The target is an N-acetyltransferase domain-containing protein.

Target sequence: MIEIRNATPDEYEAVSDLTVIAYVGGGHVEAHDPYTNRLRDTAERADKAEVRVAVMEGRVVGSVTIAEPASPYADVAQPGELEFRMLAVSPDARGSGVGSALVRHVLDTAYDRGDRAVVMSTQPDMEDARRIYDRNGFVPVPERNWAPVPGVELTVLVRELV

Starting minibinder sequence: GKLDVTLSFSEDNPDEALEKIVEQLKKKGDVEVIENPEGIKSATIEVDDLELSVLPVGNRILFILKKGKEVLVYRKNISDPSPVRILGFN

This is the structural model for those sequences.
């Protein structure tokens, strides 16, 4: 059974570790990449956005950050949209449905808030996560693509709720 | 491939812990240490088909061992004197 709820402050270290492990261990971010500072700083993220955990058997096995448009953690969300980022699943919980459960939780959250869509940005090489997004009705919107730094273009995926 | 290393350290500072870890890992092969522009240091060692990345996160060291798509993780608080043994994959 997968429980999804807000992270508590005593879980922030576990979330930091989990998120770094998922991104560096998955090969999406180099260990020395400055972006790992953002992945590490769960306390700031929880202050400026909403950090969820997925818990199995009393253990944190996944996390996702939810950001409303006004949050500094929202890169692309417009009014009426909810953004998520930093979806991470522990390597030892891969294949347990944790990633899908977190994405569905984000969709339910947006629906309950009356948002018209959920949005996120992704890199092309995140194929396992891409399958989760496709399965949940996310579709690319190329006119919204953007580049946080030169040479790195992110694909924006949108799931409309209305 | 196999990495059979036991690492012992107990420090108050992540950089000092990393230095001690690098000293011990050098017995197994060439260790690459990189400091990024934000001042974060990490270490990597490759042995056969294994890659071990050593990353400080707060007061903890993460050891991320990879073999292709397989990943094992070891964690240790920098001040915990207990050794950590990293073997590899079965």
């Amino acid at each position: 059974m997968i429980e999804i709820r807000n992270a508590t402050p005593d879980e922030y270290e576990a979330v930091s570790d989990l998120t770094v492990i998922a991104y560096v261990g998955g090969g999406h971010v180099e260990a020395h990449d400055p972006y790992t500072n953002r992945l590490r700083d769960t306390a700031e993220r929880a202050d400026k956005a909403e950090v969820r955990v997925a818990v199995m058997e009393g253990r944190v096995v996944g996390s996702v950050t939810i950001a409303e448009p006004a949050s500094p953690y929202a890169d692309v969300a417009q009014p009426g949209e909810l953004e998520f980022r930093m979806l991470a699943v522990s390597p030892d919980a891969r294949g347990s449905g944790v990633g899908s459960a977190l994405v569905r939780h984000v969709l339910d959250t947006a629906y309950d808030r009356g948002d018209r869509a959920v949005v996120m940005s992704t890199q092309p090489d995140m194929e396992d996560a891409r399958r989760i997004y496709d399965r949940n009705g996310f579709v690319p919107v190329p006119e919204r693509n953007w580049a946080p730094v030169p040479g790195v273009e992110l694909t924006v995926l949108v799931r409309e709720l209305v | 491939g196999k990495l059979d290393v036991t690492l012992s350290f107990s420090e108050d500072n992540p950089d000092e812990a990393l230095e001690k870890i690098v000293e011990q890992l050098k017995k197994k092969g060439d260790v690459e240490v990189i400091e990024n522009p934000e001042g974060i240091k990490s270490a990597t060692i490759e042995v056969d088909d294994l890659e071990l990345s050593v990353l400080p996160v707060g007061n903890r060291i993460l050891f991320i061992l990879k073999k292709g798509k397989e990943v094992l993780v070891y964690r240790k608080n920098i001040s915990d004197p207990s050794p950590v043994r990293i073997l590899g994959f079965n």

All structures and binding effects described here are computed predictions, not measurements.

Round 1 tests V57T. The binder's V57, on strand 4, packs against target R40. Predicted affinity after the mutation is greatly reduced, and the starting design remains the running best. No reliable bound pose emerges. Threonine is close to valine in size, so the likely cost is a hydroxyl where a methyl group suits the packing.

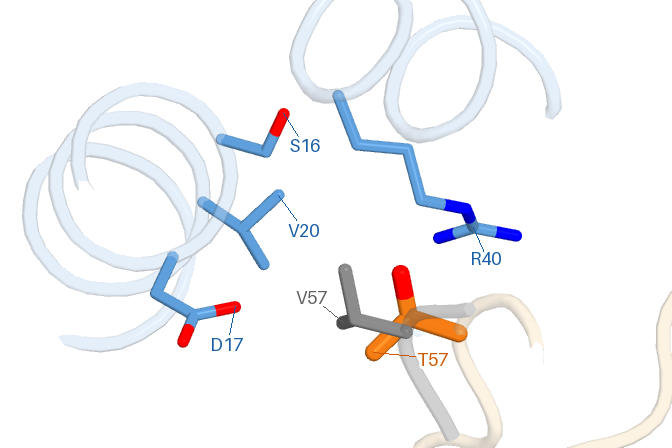
V57T, with the old side chain in gray, the new one in orange, and target S16, D17, V20 and R40 in blue. The close-ups each come from a single predicted structure, whose polar contacts are dashed; a bond that most other predictions lack is treated as absent in the text.

Round 2 tests N36S on strand 2, where the asparagine hydrogen-bonds to the backbone of target H32. Compared with the running best, N36S is predicted to reduce affinity sharply. The binder's placement becomes uncertain; serine may be too short to make the same bond.

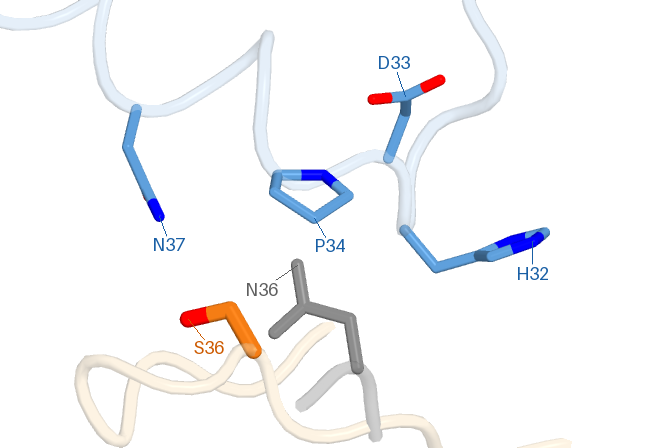
N36S beside target H32, D33, P34 and N37.

Round 3 combines E38Q+L62F. Binder E38, in a loop, touches target N37, while L62, on strand 5, rests against target D17, V20 and I21. The pair likely makes a far looser binder than the running best. With no dependable pose, this round cannot apportion the loss between the mutations.

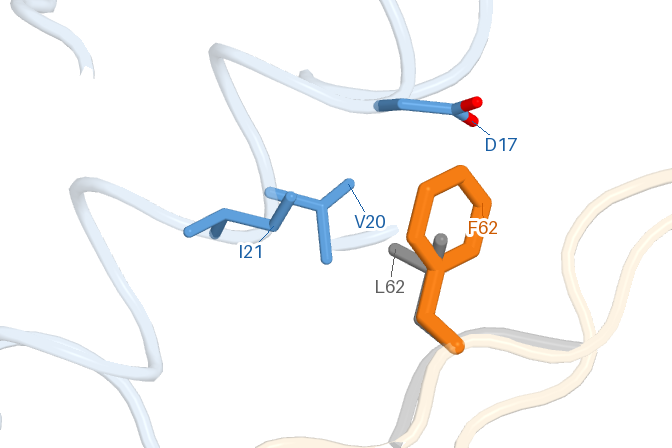
L62F overlaid on the earlier design's pose, with target D17, V20 and I21.

Round 4 tests N36Q+I64V. Binder N36 bonds to the backbone of target H32, and I64, on strand 5, contacts target I21 and V24. Predicted affinity falls steeply, and the new contacts cannot be assigned. A longer amide could misplace the hydrogen bond, and a smaller hydrophobic side chain could loosen the packing.

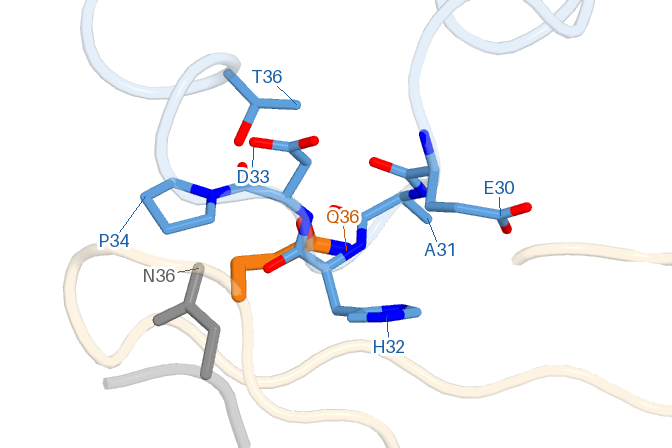
N36Q overlaid on the earlier design's pose, near target A31, H32, D33 and P34.

Round 5, E38D+L62M, again changes the loop residue touching target N37 and the leucine lying on target D17, V20 and I21. It is predicted to weaken binding greatly. No clear pose results, and either the shorter acid or the more flexible methionine could be responsible.

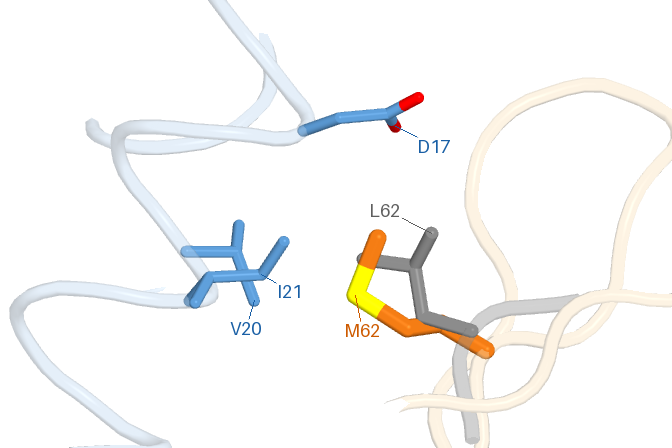
L62M beside target D17, V20 and I21.

Round 6 tests N36Y, putting a ring in place of the amide that bonds to the backbone of target H32. This likely makes the binder much looser. Its position on the target is unresolved. Taken with serine and glutamine, tyrosine suggests that this site prefers asparagine's particular reach and hydrogen-bonding geometry.

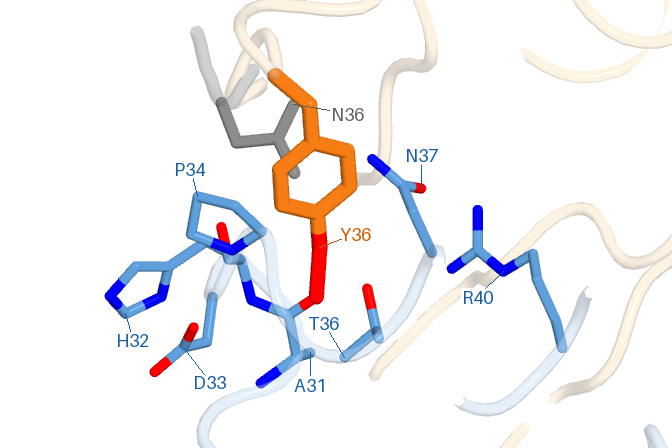
N36Y near target H32, D33, P34 and N37.

Round 7 tests I34V+V71T. Binder I34, on strand 2, leans on target H32, and V71, on strand 6, meets target G25 and P91. Computed affinity is reduced, and the pose is uncertain. Both mutations remove nonpolar surface, a plausible cost, but neither is tested alone.

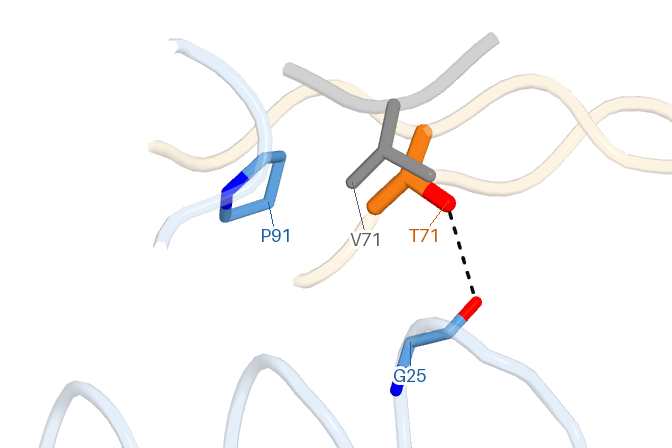
V71T beside target G25 and P91.

Round 8 tests L62F by itself, replacing the leucine against target D17, V20 and I21. Compared with the running best, still the starting design, it is predicted to reduce affinity greatly. Phenylalanine is therefore enough to unsettle the modelled complex without E38Q, perhaps because its rigid ring fits poorly against the target helix.

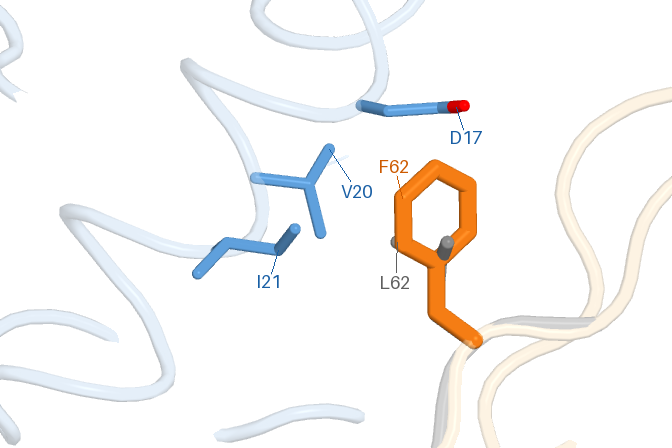
L62F superimposed on the earlier design's pose, with target D17, V20 and I21.

Round 9 tests E51K on strand 4, where the glutamate has no consistent contact with the target. E51K likely makes a tighter binder, and the variant becomes the running best. The lysine forms a salt bridge with target E30, so the gain plausibly comes from offering that acid an opposite charge. Elsewhere, binder N36 gains a hydrogen bond to target N37, binder L55 meets target V20, and binder K66 hydrogen-bonds to the backbone of target G25.

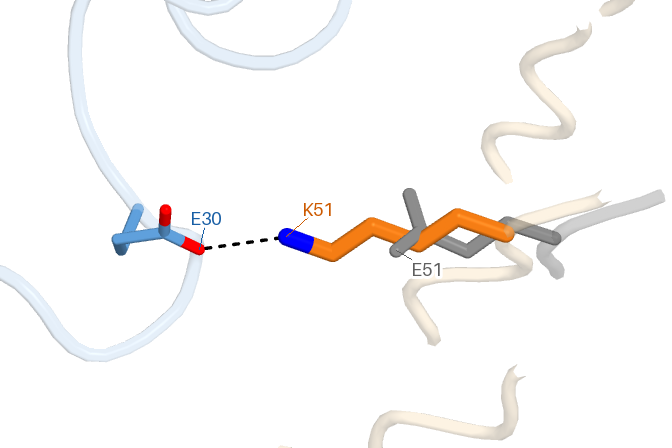
E51K beside target E30.

Round 10 applies L62F to the design carrying E51K, whose leucine still lies on target D17, V20 and I21. Predicted affinity is far below that of the running best. Again no pose can be trusted, so the added salt bridge apparently does not compensate for the ring.

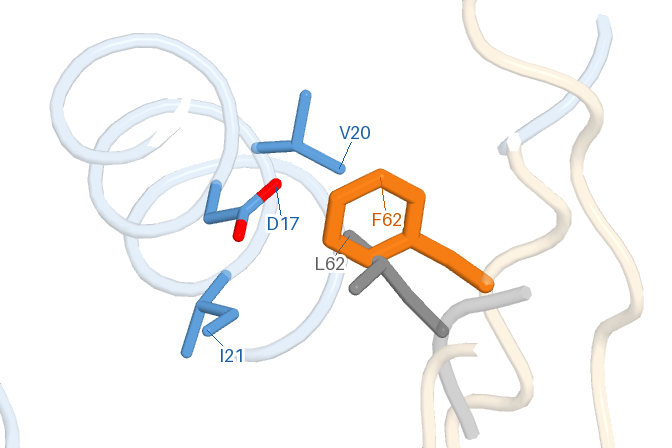
L62F beside target D17, V20 and I21.

Round 11 tests R60Y on strand 5. The arginine packs against target E13 and D17 and forms salt bridges with them. R60Y is predicted to reduce affinity sharply. The binding arrangement is left in doubt, but a neutral ring cannot supply the positive charge that these acids probably favor.

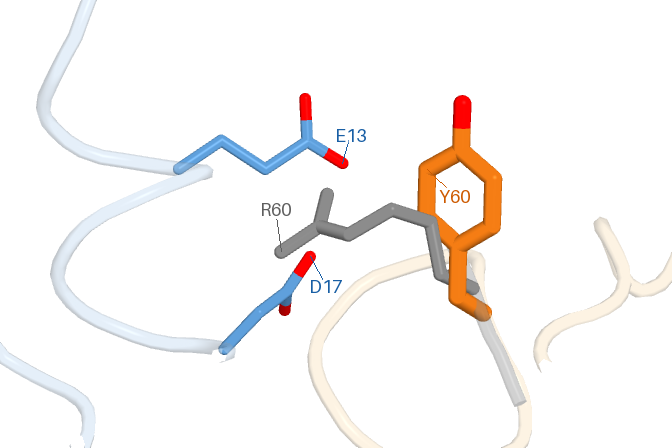
R60Y beside target E13 and D17.

Round 12 tests V73L on strand 6, where the valine touches target I21. The mutation likely makes the binder far looser, and no well-defined pose is found. Leucine is also hydrophobic, so the trouble may be its extra bulk or the loss of beta branching, which suits a strand.

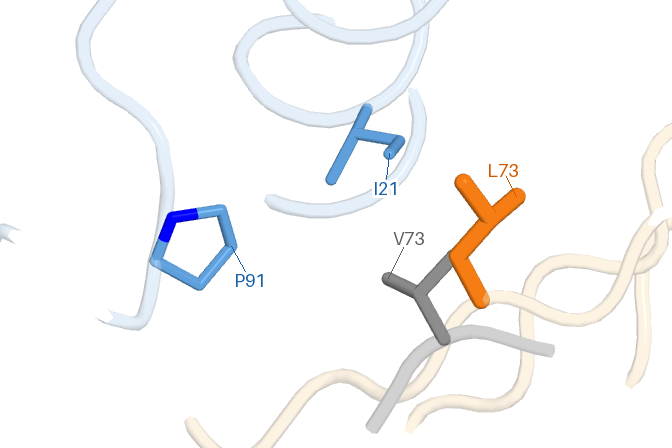
V73L beside target I21 and P91.

Round 13 tests L62K, at the leucine contacting target D17, V20 and I21. Expected affinity is greatly reduced, with no reliable placement of the binder. Lysine could in principle pair with target D17, but putting a charge against the neighboring nonpolar side chains probably costs more.

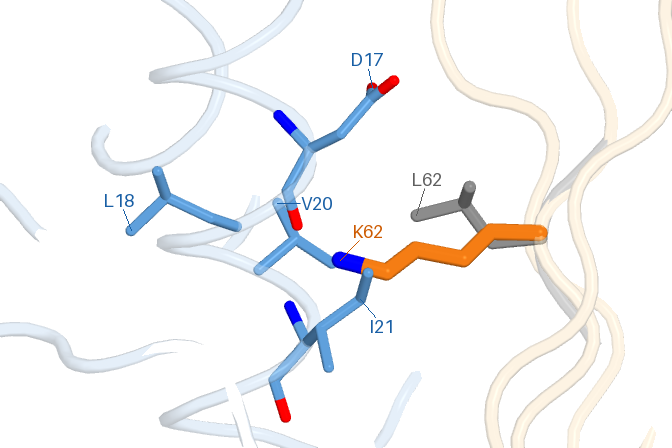
L62K overlaid on the earlier design's pose, with target D17, L18, V20 and I21.

Round 14 combines R60H+K69D. Binder R60 forms salt bridges with target E13 and D17, while K69, in a loop, only grazes target R94. The pair is predicted to reduce affinity. Histidine hydrogen-bonds to those acids and packs against target E13, but the salt bridges disappear, as does the contact between binder L55 and target V20. The new aspartate stays at the fringe of target R94. Lost charge pairing is a reasonable explanation, although K69D may contribute.

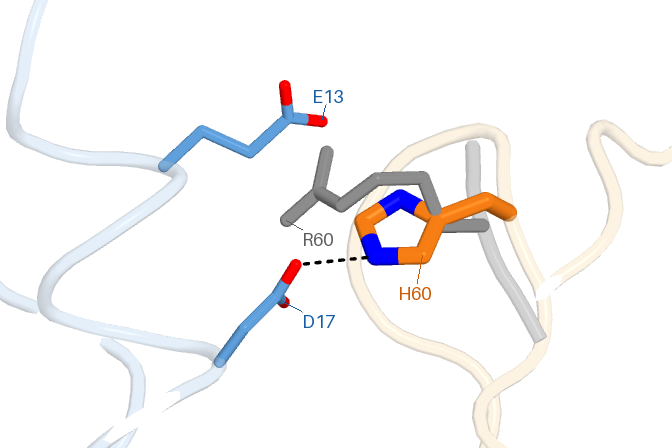
R60H beside target E13 and D17.

Round 15 tests V57K, replacing the valine that rests on target R40. This likely makes a much looser binder, with contacts too uncertain to read. Lysine may repel the arginine, and together with V57T it suggests that this position needs a compact nonpolar side chain.

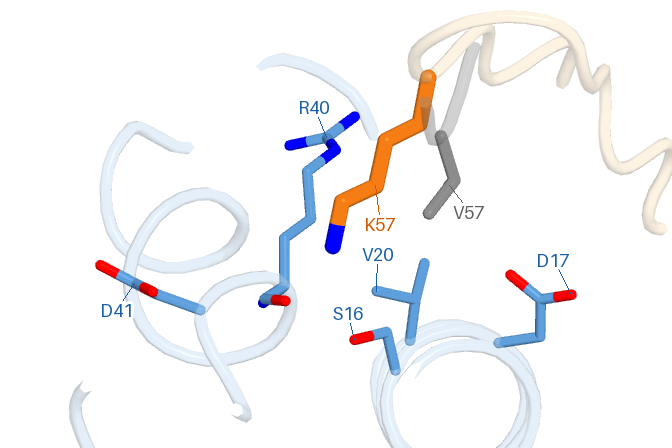
V57K overlaid on the earlier design's pose, near target D17, V20, R40 and D41.

Round 16 tests I64L, at the isoleucine packed against target I21 and V24. Predicted affinity drops steeply. Leucine touches the same residues, yet binder L55 loses target V20 and binder V71 loses target G25. Moving the side chain's branch point may shift how the whole sheet sits on the helix.

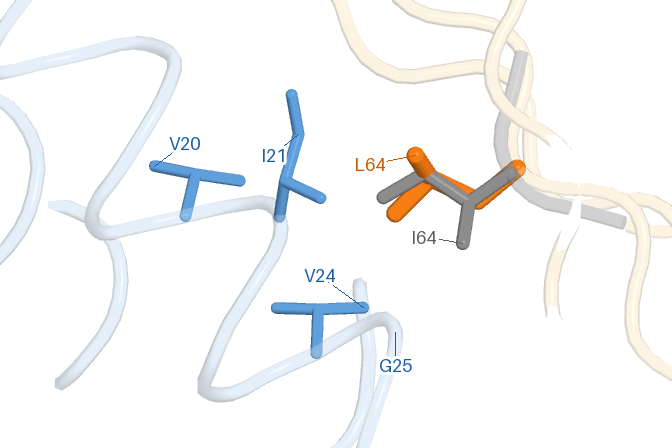
I64L beside target V20, I21, V24 and G25.

Round 17 combines I34Y+E38Y. Binder I34 contacts target H32, and binder E38 contacts target N37. Compared with the running best, the pair is predicted to enhance affinity greatly, and both mutations are carried forward with E51K. Binder Y34 keeps the contact with target H32, while Y38 lies against target P34 as well as N37. Aromatic rings often pack well on histidine and proline, which may explain the gain, but neither mutation can be credited separately.

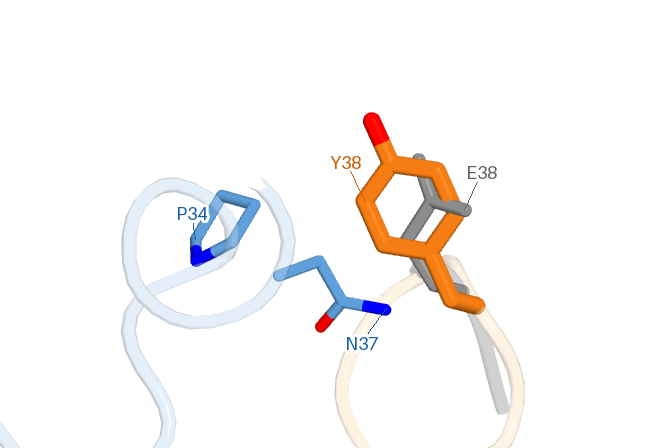
E38Y beside target P34 and N37.

Round 18 tests I64V, shortening the isoleucine that meets target I21 and V24. Relative to the new running best, it likely makes the binder far looser. Valine only brushes target I21, V24 and G25. Read alongside I64L, this suggests that the site depends on both the length and the branching of isoleucine.

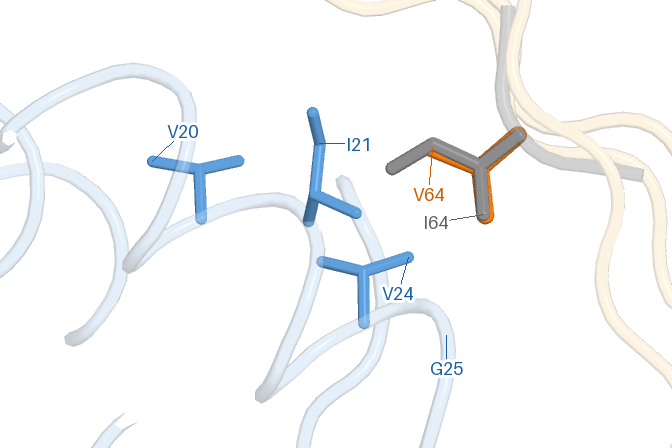
I64V beside target V20, I21, V24 and G25.

The best design in the series carries I34Y+E38Y+E51K. It is predicted to bind far more tightly than the starting design, and its interface is modelled with confidence.

Final sequence: GKLDVTLSFSEDNPDEALEKIVEQLKKKGDVEVYENPYGIKSATIEVDDLKLSVLPVGNRILFILKKGKEVLVYRKNISDPSPVRILGFN

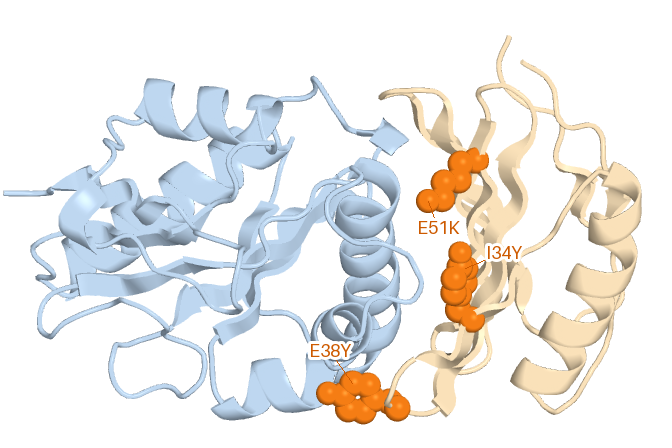
The final complex, with the target in pale blue, the binder in pale orange, and side chains that differ from the start as orange spheres.

The predictions favor a closely fitted aliphatic surface against the target helix bearing V20, I21, V24 and G25. On the binder, that means leucine at 62, isoleucine at 64 and valine at 57 and 73, supported by L55 and V71. Binder V57 also packs against target R40, which hydrogen-bonds to the backbone of binder P56.

Around this core, the predictions favor positive side chains facing the target's acids: binder R60 with target E13 and D17, and binder K51 with target E30. The final model also pairs binder R75 with target D17 and binder K69 with target E127, though neither pairing is tested separately. Near target H32, P34 and N37, the preferred arrangement is tyrosines at binder positions 34 and 38 together, with a hydrogen-bonding asparagine at 36.

The changes to avoid, judging by predicted affinity, are polar or charged side chains at binder positions 57 and 62, a ring at 62, and replacement of N36 or R60. Even conservative hydrophobic swaps at 64 and 73 are strongly disfavored, so this target appears to select for side-chain shape as well as chemical class.